# Side-chain swaps in a minibinder against a JAB1/MPN/MOV34 domain

Our target is a JAB1/MPN/MOV34 metalloenzyme domain-containing protein from Gemmatimonadota.

Target sequence: MIIDRTVLDEIRRAVETQYPNEGCGLLVGEVGGGVRVAHQLAMTNRRIGDGAKAKRYWIAPEDFRAASHAVAAAGLEIVGVYHSHPDAPACPSSYDREHAWPWYRYLIVSVADGTASDVRAWQLRDDRSGFIEHAVRIEN

Starting binder: MVKVDKDLLNYLLYKMREILDSEFSDNGIDYKVDGYKVDPYIDDDGNDVVSLMALVTYEKKTGGKKRRRRRIFVFSVKVN

Predicted structure:
């Protein structure tokens, strides 16, 4: 996965702002010989329940619909989702596996004590048996 | 939270087909539904909602070249 440094810095700031809750958003770009992320769209974590946003994220289908329409109208694609793990590793959980689309890239940002740290990219196998890690290449 | 029976599922799929035909087939664009998810939930206003999300592959012509694109479409109903 290739990502512009400016976009990655936006993602880091967005998820730090949401700490101790999970921040989330959409990865926008193109699929060619690989996945290129040229934009991000911060999304509202609408997970219901006291303290639930610190452990899980949820993007409302209506918010996703609006974003999907806008991205397509711009001639671009949603290529994945990002979210943060407050005080936890940048590794996908069983919840992440159950809710992922196989074609998307999942960028997970560890937010250690309020500071964005590890950034790792994952793709669910087509049979949903687990995730494959992808290299994150930052372009300046 | 609402349980999704076969009748509700069939309704959701029918409405999704109408949406996709309007977006693609009516404009001469072939599409394929690669998969879908059905999410029952309670929205911010306390309504029982069921959403169907469909992953769709279609072709986009640019300058006479065909490119494969994927897009997720969403249809929701309030069932309270």
């Amino acid at each position: 996965m290739i990502i512009d440094r400016t976009v990655l810095d936006e993602i880091r700031r967005a998820v730090e702002t949401q700490y101790p809750n999970e921040g989330c958003g959409l990865l926008v770009g193109e699929v060619g010989g690989g996945v290129r992320v040229a934009h991000q769209l911060a999304m509202t974590n609408r997970r219901i329940g006291d303290g639930a946003k610190a452990k899980r994220y949820w993007i409302a289908p209506e918010d996703f619909r609006a974003a999907s329409h806008a991205v397509a109208a711009a001639g671009l694609e949603i290529v994945g989702v990002y979210h943060s793990h407050p005080d936890a590793p940048a590794c996908p959980s069983s919840y992440d596996r159950e809710h992922a689309w196989p074609w998307y890239r999942y960028l997970i940002v560890s937010v250690a004590d309020g500071t964005a740290s590890d950034v790792r990219a994952w793709q669910l196998r087509d049979d949903r048996s687990g995730f494959i890690e992808h290299a994150v290449r930052i372009e300046n | 939270m609402v349980k999704v029976d076969k009748d509700l599922l069939n309704y959701l799929l029918y409405k999704m087909r109408e949406i996709l035909d309007s977006e693609f087939s009516d404009n001469g664009i072939d599409y394929k539904v690669d998969g879908y998810k059905v999410d029952p939930y309670i929205d911010d206003d306390g309504n029982d909602v069921v959403s169907l999300m469909a992953l769709v592959t279609y072709e986009k012509k640019t300058g006479g070249k065909k490119r494969r694109r994927r897009r997720i479409f969403v249809f929701s109903v309030k069932v309270n």

Every structure and binding change here is a computer prediction, with nothing measured at the bench.

## The first strand and the target's W101

We begin with K37→A on the binder's first strand, where the lysine hydrogen-bonds to the backbone of target H99 and rests against W101. The predicted call on binding is unfavorable. Alanine still touches W101 but cannot make the hydrogen bond, which probably accounts for some of the loss. The starting design remains our baseline.

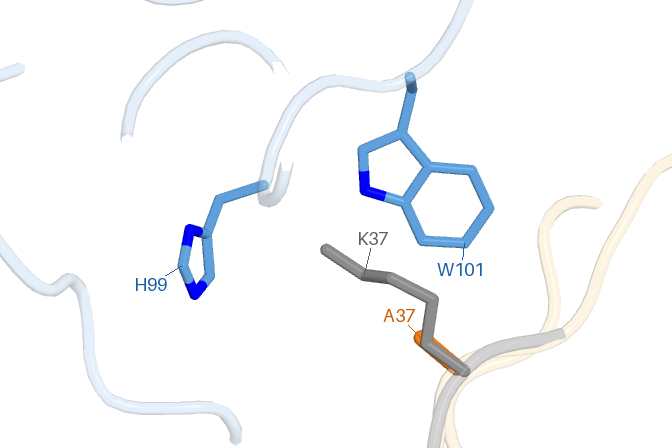
K37→A beside target H99 and W101, with the old side chain gray, the new one orange and target residues blue. The close-ups each come from a single predicted structure, whose polar contacts are dashed; the description keeps to bonds found in a majority of the models.

Next door, the candidate is Y36→H, at a tyrosine that only grazes target W101. The model's verdict is a probable wash. Histidine grazes W101 too, suggesting that little depends on this ring, and we keep the tyrosine.

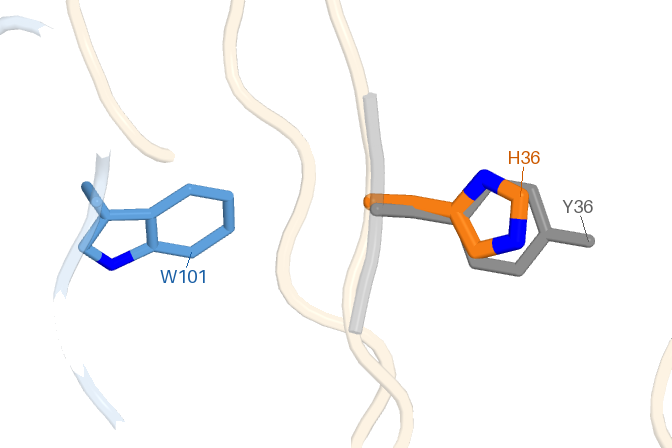
Y36→H near target W101.

## The sheet facing the target's P61 helix

On the third strand, binder V74 lies against P61 and R65 in a target helix. Swapping V74→N is predicted to make binding much weaker. The model cannot place this candidate reliably, so we have no contacts to read. Plausibly, a polar amide is a poor partner for the proline ring and the hydrocarbon stem of arginine.

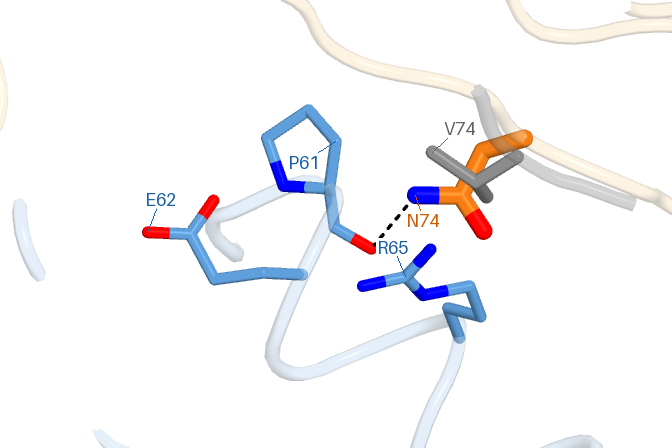
V74→N with target P61, E62 and R65.

Now take R71→Q, where the binder's arginine leans on target A72. Per the model, binding moves downward from the baseline. Glutamine merely brushes target S68 and A72, and binder I72 loses its backbone hydrogen bond to S68. The swap may loosen how this strand sits against the helix.

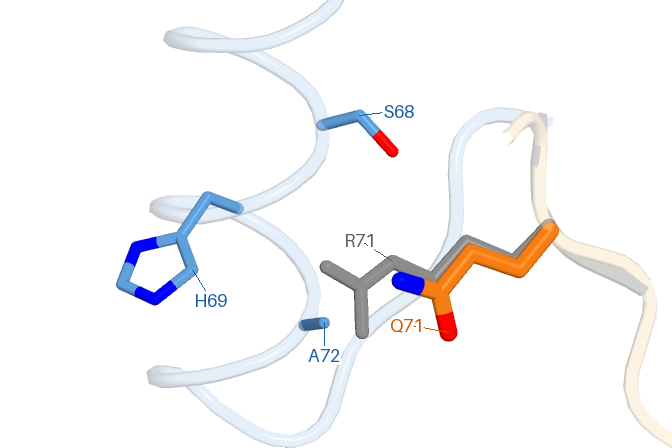
R71→Q with target S68, H69 and A72.

The next candidate pairs Y36→H, at the tyrosine skimming target W101, with V74→I, at the valine on target P61 and R65. With both introduced, the modelled complex is weaker. Isoleucine adds contact with target F64 and a backbone hydrogen bond to R65, but binder M53 loses target F64 and binder L55 loses target W101. Since Y36→H alone changed little, suspicion falls on the isoleucine, which may crowd its neighbors.

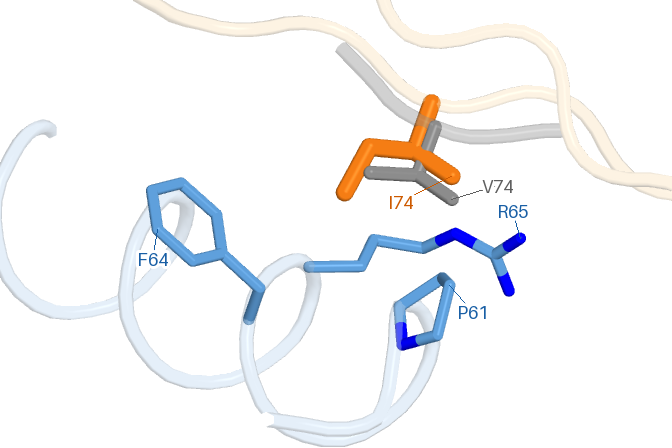
V74→I with target P61, F64 and R65.

Back on the first strand, Y41→D replaces a binder ring that sits against target W58 and P61. The computed call is strongly unfavorable, and no dependable pose emerges. A short, charged side chain presumably cannot cover those nonpolar surfaces.

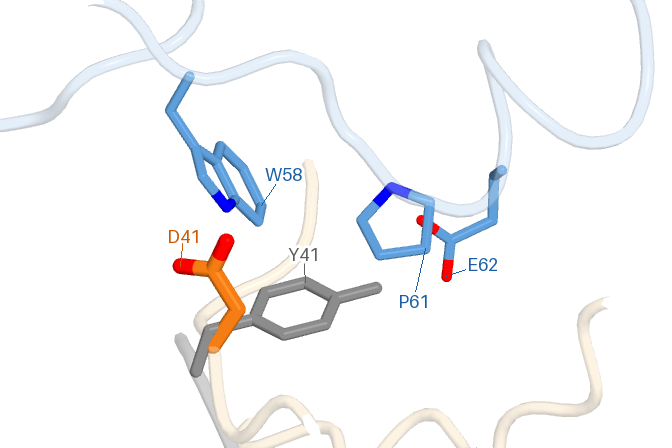
Y41→D laid onto the earlier design's pose, with target W58, P61 and E62.

On the middle strand, binder M53 reaches target P61 and F64. For M53→A, the prediction is a probable impairment. Alanine touches target W101 instead, and binder K37 and I72 lose their hydrogen bonds to the target. Methionine's length seems to fill space and help seat the sheet. Our baseline is still the starting design.

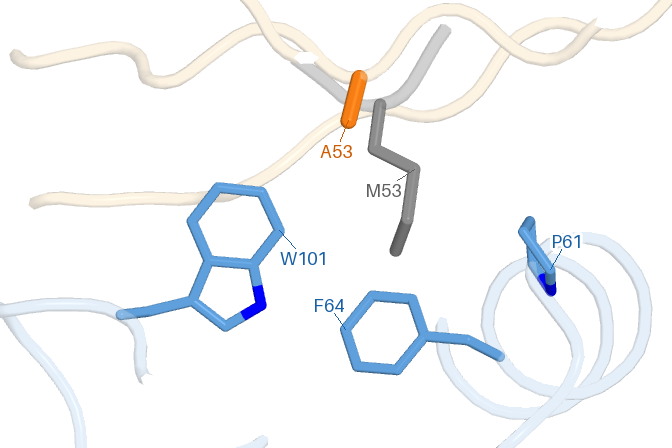
M53→A with target P61, F64 and W101.

## The outer strands and the D44 loop

Binder G35, on the first strand, has no lasting contact with the target. Adding G35→E should, by the model, make binding tighter. Glutamate lies against target P102 and forms a salt bridge with R128. Elsewhere, binder Y41 gains a hydrogen bond to the backbone of target E62, and binder R70 pairs with target D126, though some packing on W103 is lost. An acid within reach of R128 is the likely benefit, and this becomes our baseline.

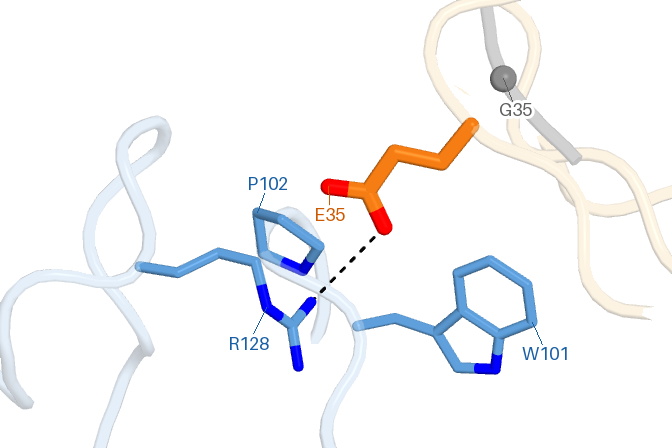
G35→E with target W101, P102 and R128.

K78→N changes a lysine near the binder's C-terminus that makes no consistent target contact. Predicted binding moves neither up nor down to speak of. Asparagine is just as uninvolved, so K78 stays.

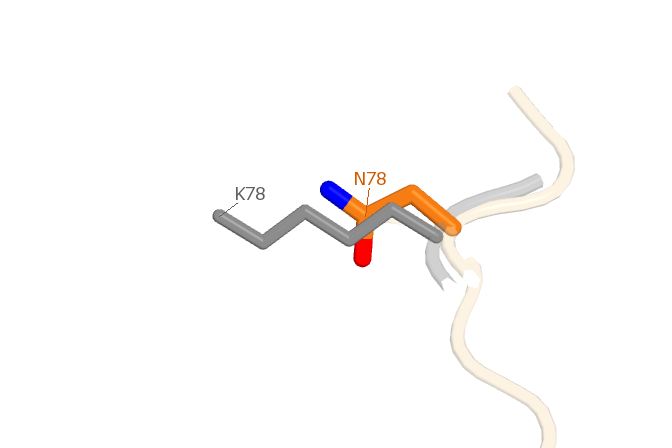
K78→N, with no target residue close enough to draw.

Y41→F removes just the hydroxyl from the binder tyrosine, which now covers target W58 and P61 and hydrogen-bonds to the E62 backbone. With this swap, the predicted complex is far weaker. Phenylalanine keeps the packing but loses the hydrogen bond, while binder E35 shifts from target P102 to W101. The ring alone appears insufficient, and the hydroxyl may fix its position.

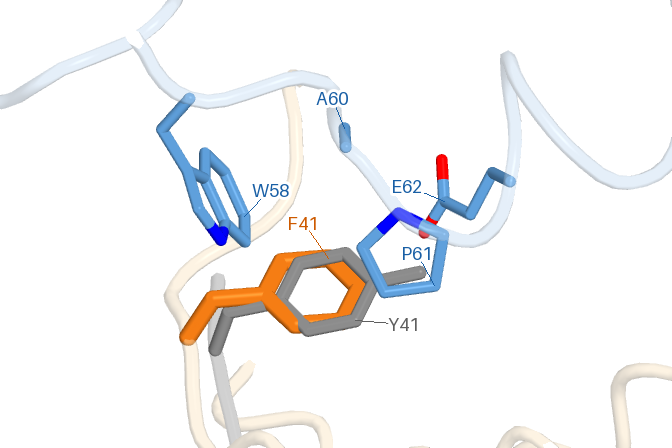
Y41→F with target W58, A60, P61 and E62.

In a binder loop, D44 forms a salt bridge with target R46. We evaluate D44→E, and the modelled call is unfavorable. The bridge survives, but binder Y41 loses its hydrogen bond to target E62. Perhaps the longer acid keeps its partner only by nudging the neighboring strand. We stay with aspartate.

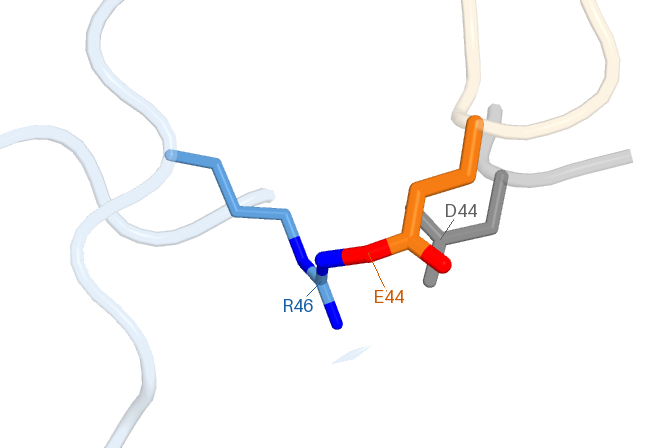
D44→E with target R46.

## Around the target's W101–Y104 loop

On the third strand, binder R70 rests on target W103 and pairs with D126. R70→K comes out of the model as a probable improvement. Lysine keeps W103, although the salt bridge is absent in this pose, and binder I72 gains a backbone hydrogen bond to target Y104. The slimmer side chain may let the strand settle closer. We carry K70 into the baseline.

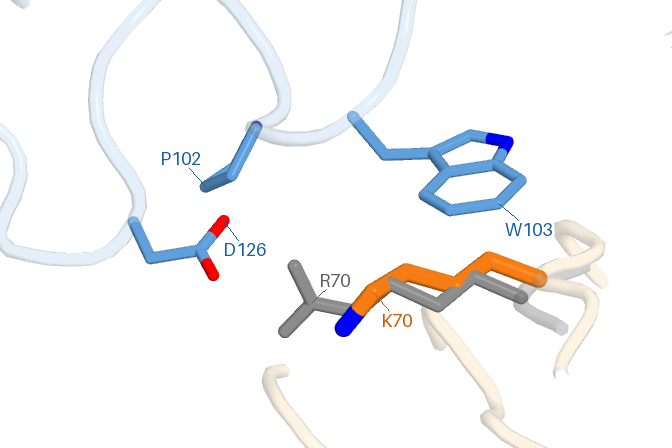
R70→K with target P102, W103 and D126.

Now we combine K37→R and R71→K. In this baseline, binder K37 contacts target W101, while binder R71 only skims target S68, A72 and Y104. Adding the pair is expected to make binding tighter. R37 hydrogen-bonds to the backbones of target H99 and A100 and lies along H99 and W101, despite approaching the like-charged R128. K71 remains peripheral. Arginine's ability to donate several hydrogen bonds is an appealing explanation, but neither swap is tested alone. Both join the baseline.

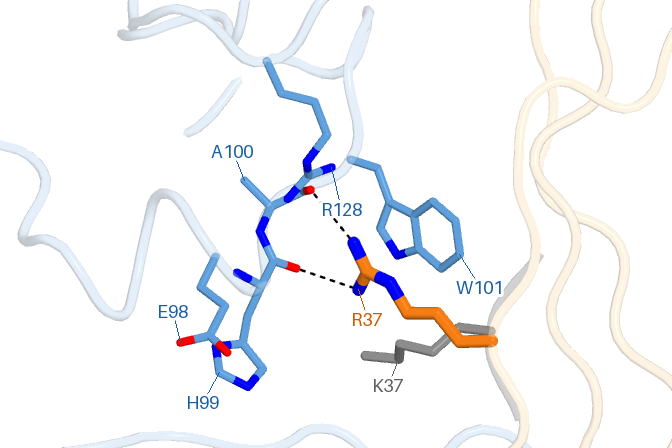
K37→R with target E98, H99, A100, W101 and R128.

The next candidate carries E59→Y and I72→V. Binder E59 has no regular target partner, whereas I72 nestles among target F64, W101 and Y104. Per the model, binding stays about level. Y59 finds no partner, and V72 keeps the aromatic contacts and the backbone bond to Y104. That pocket seems to tolerate a smaller hydrophobic residue, but we adopt neither swap.

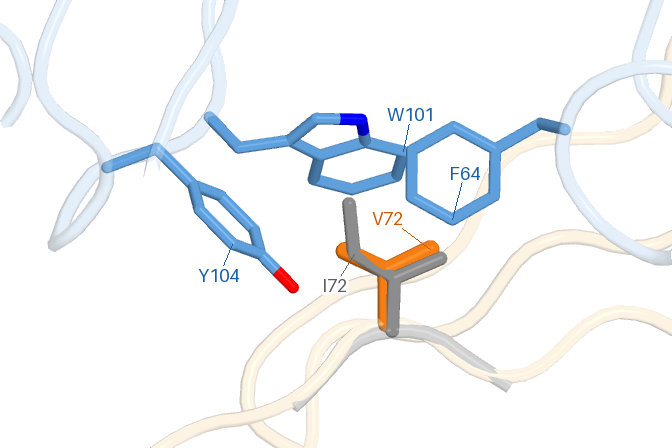
I72→V with target F64, W101 and Y104.

D48→N removes a charge on the binder's middle strand, at a position with no sustained target contact. The modelled complex is essentially no different. Asparagine does not engage the target either, and the baseline stands.

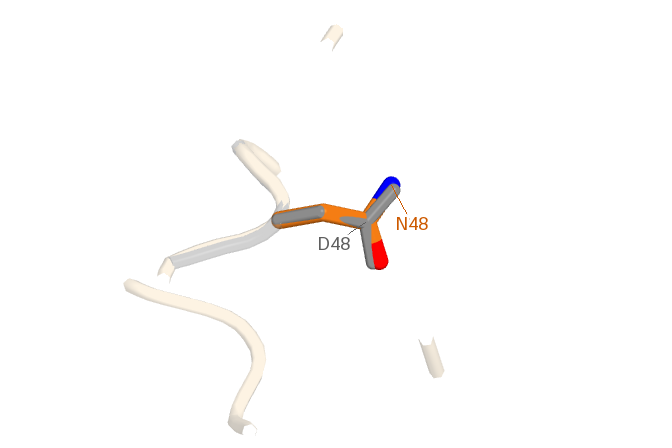
D48→N, with no target residue near enough to show.

## From the first strand across to the third

We return to Y41→D in the current baseline, where the tyrosine still covers target W58 and P61 and bonds to the E62 backbone. The predicted call is strongly unfavorable. This time there is a pose to inspect: aspartate hydrogen-bonds to that backbone, but abandons W58 and P61 and brings its negative charge near E62's own. Binder D44 also loses its bridge to target R46. Taken with the phenylalanine result, this suggests the site needs both ring and hydroxyl.

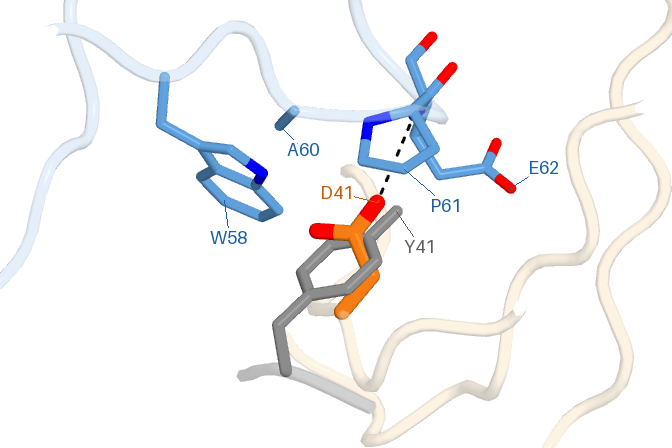
Y41→D with target W58, A60, P61 and E62.

Binder E35 now touches target W101 and P102 and pairs with R128. For E35→Y, the model indicates a probable impairment, and a large one. Tyrosine keeps only W101, and binder R37 loses its hydrogen bond to target A100. The acid probably both holds R128 and offsets the positive charge that R37 brings close to it.

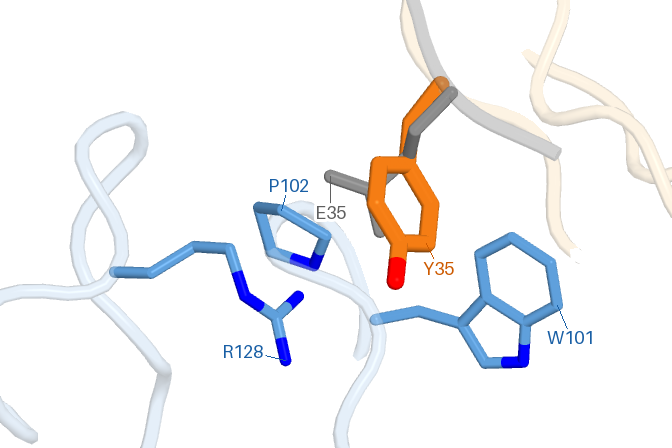
E35→Y with target W101, P102 and R128.

Then comes R37→Y, replacing the binder arginine that bonds to the target's H99 and A100 backbones and lies against W101. This swap is predicted to make binding much weaker, and the model settles on no trustworthy arrangement. Considering alanine as well, we can infer that this position suits a long, flexible, basic hydrogen-bond donor.

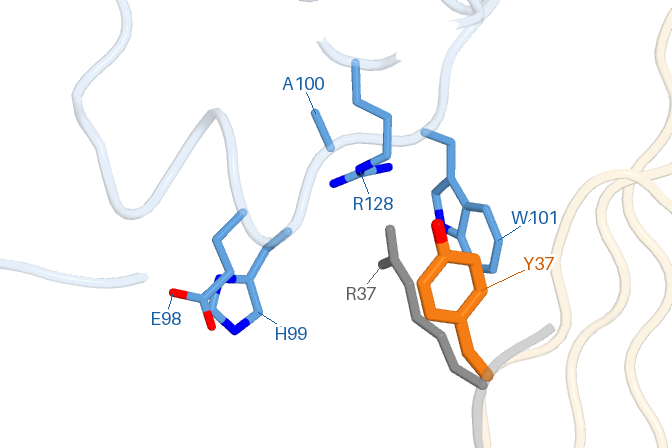
R37→Y laid onto the earlier design's pose, with target E98, H99, A100, W101 and R128.

Now consider K70→A with I72→L. In this baseline, binder K70 touches target W103 and does bridge to D126, while I72 sits among target F64, W101 and Y104. Modelled binding moves neither clearly up nor down. Alanine keeps W103 without the bridge, and leucine preserves isoleucine's contacts. The bridge may be dispensable, though the swaps could offset each other. We keep the baseline.

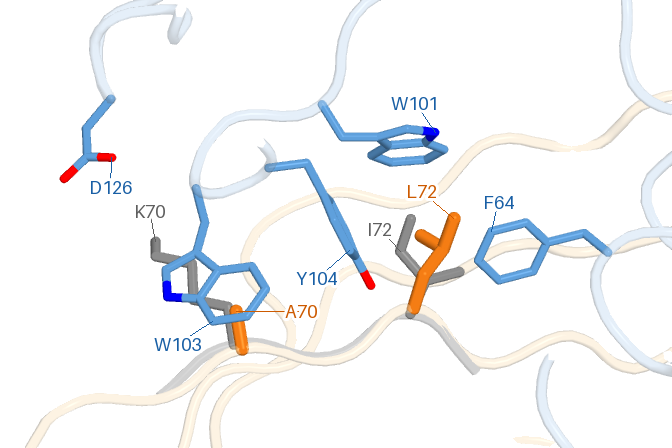
K70→A and I72→L with target F64, W101, W103, Y104 and D126.

## What this target asks of a binder

The best design carries G35→E, K37→R, R70→K and R71→K. It is predicted to bind far better than the start, with a confidently modelled interface.

Final binder: MVKVDKDLLNYLLYKMREILDSEFSDNGIDYKVDEYRVDPYIDDDGNDVVSLMALVTYEKKTGGKKRRRKKIFVFSVKVN

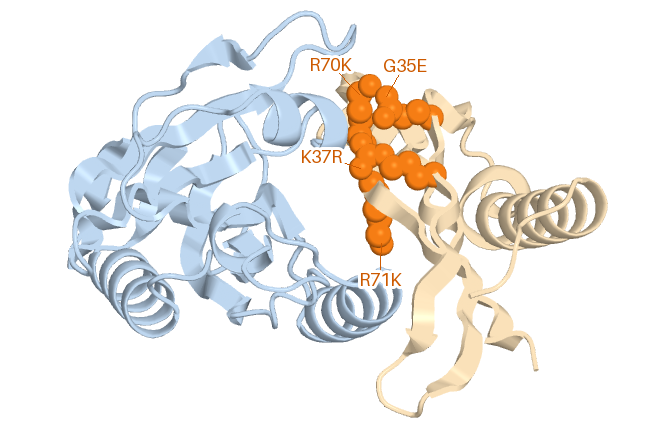
The final complex, with the target pale blue, the binder pale orange and side chains that differ from the start as orange spheres.

The predictions favor a sheet with a hydrophobic center: binder M53, L55, I72 and V74 cover target P61, F64, W101 and Y104. Position 53 prefers methionine to alanine, and 74 prefers valine to asparagine and probably to isoleucine. Position 72 appears to accept valine or leucine, each tested alongside another swap.

Around that center, they favor an acid at binder position 35 for target R128, a long basic residue at 37 for the target backbone around H99, tyrosine at 41 for target W58, P61 and E62, and the shorter acid at 44 for target R46. Lysine is preferred to arginine at 70, though its charge may be optional, and the favored designs keep a basic residue at 71. Binder positions 36, 48, 59 and 78 seem to matter little.

Above all, the predictions argue against tyrosine at binder positions 35 or 37, a polar amide at 74, and giving up either the ring or the hydroxyl of Y41.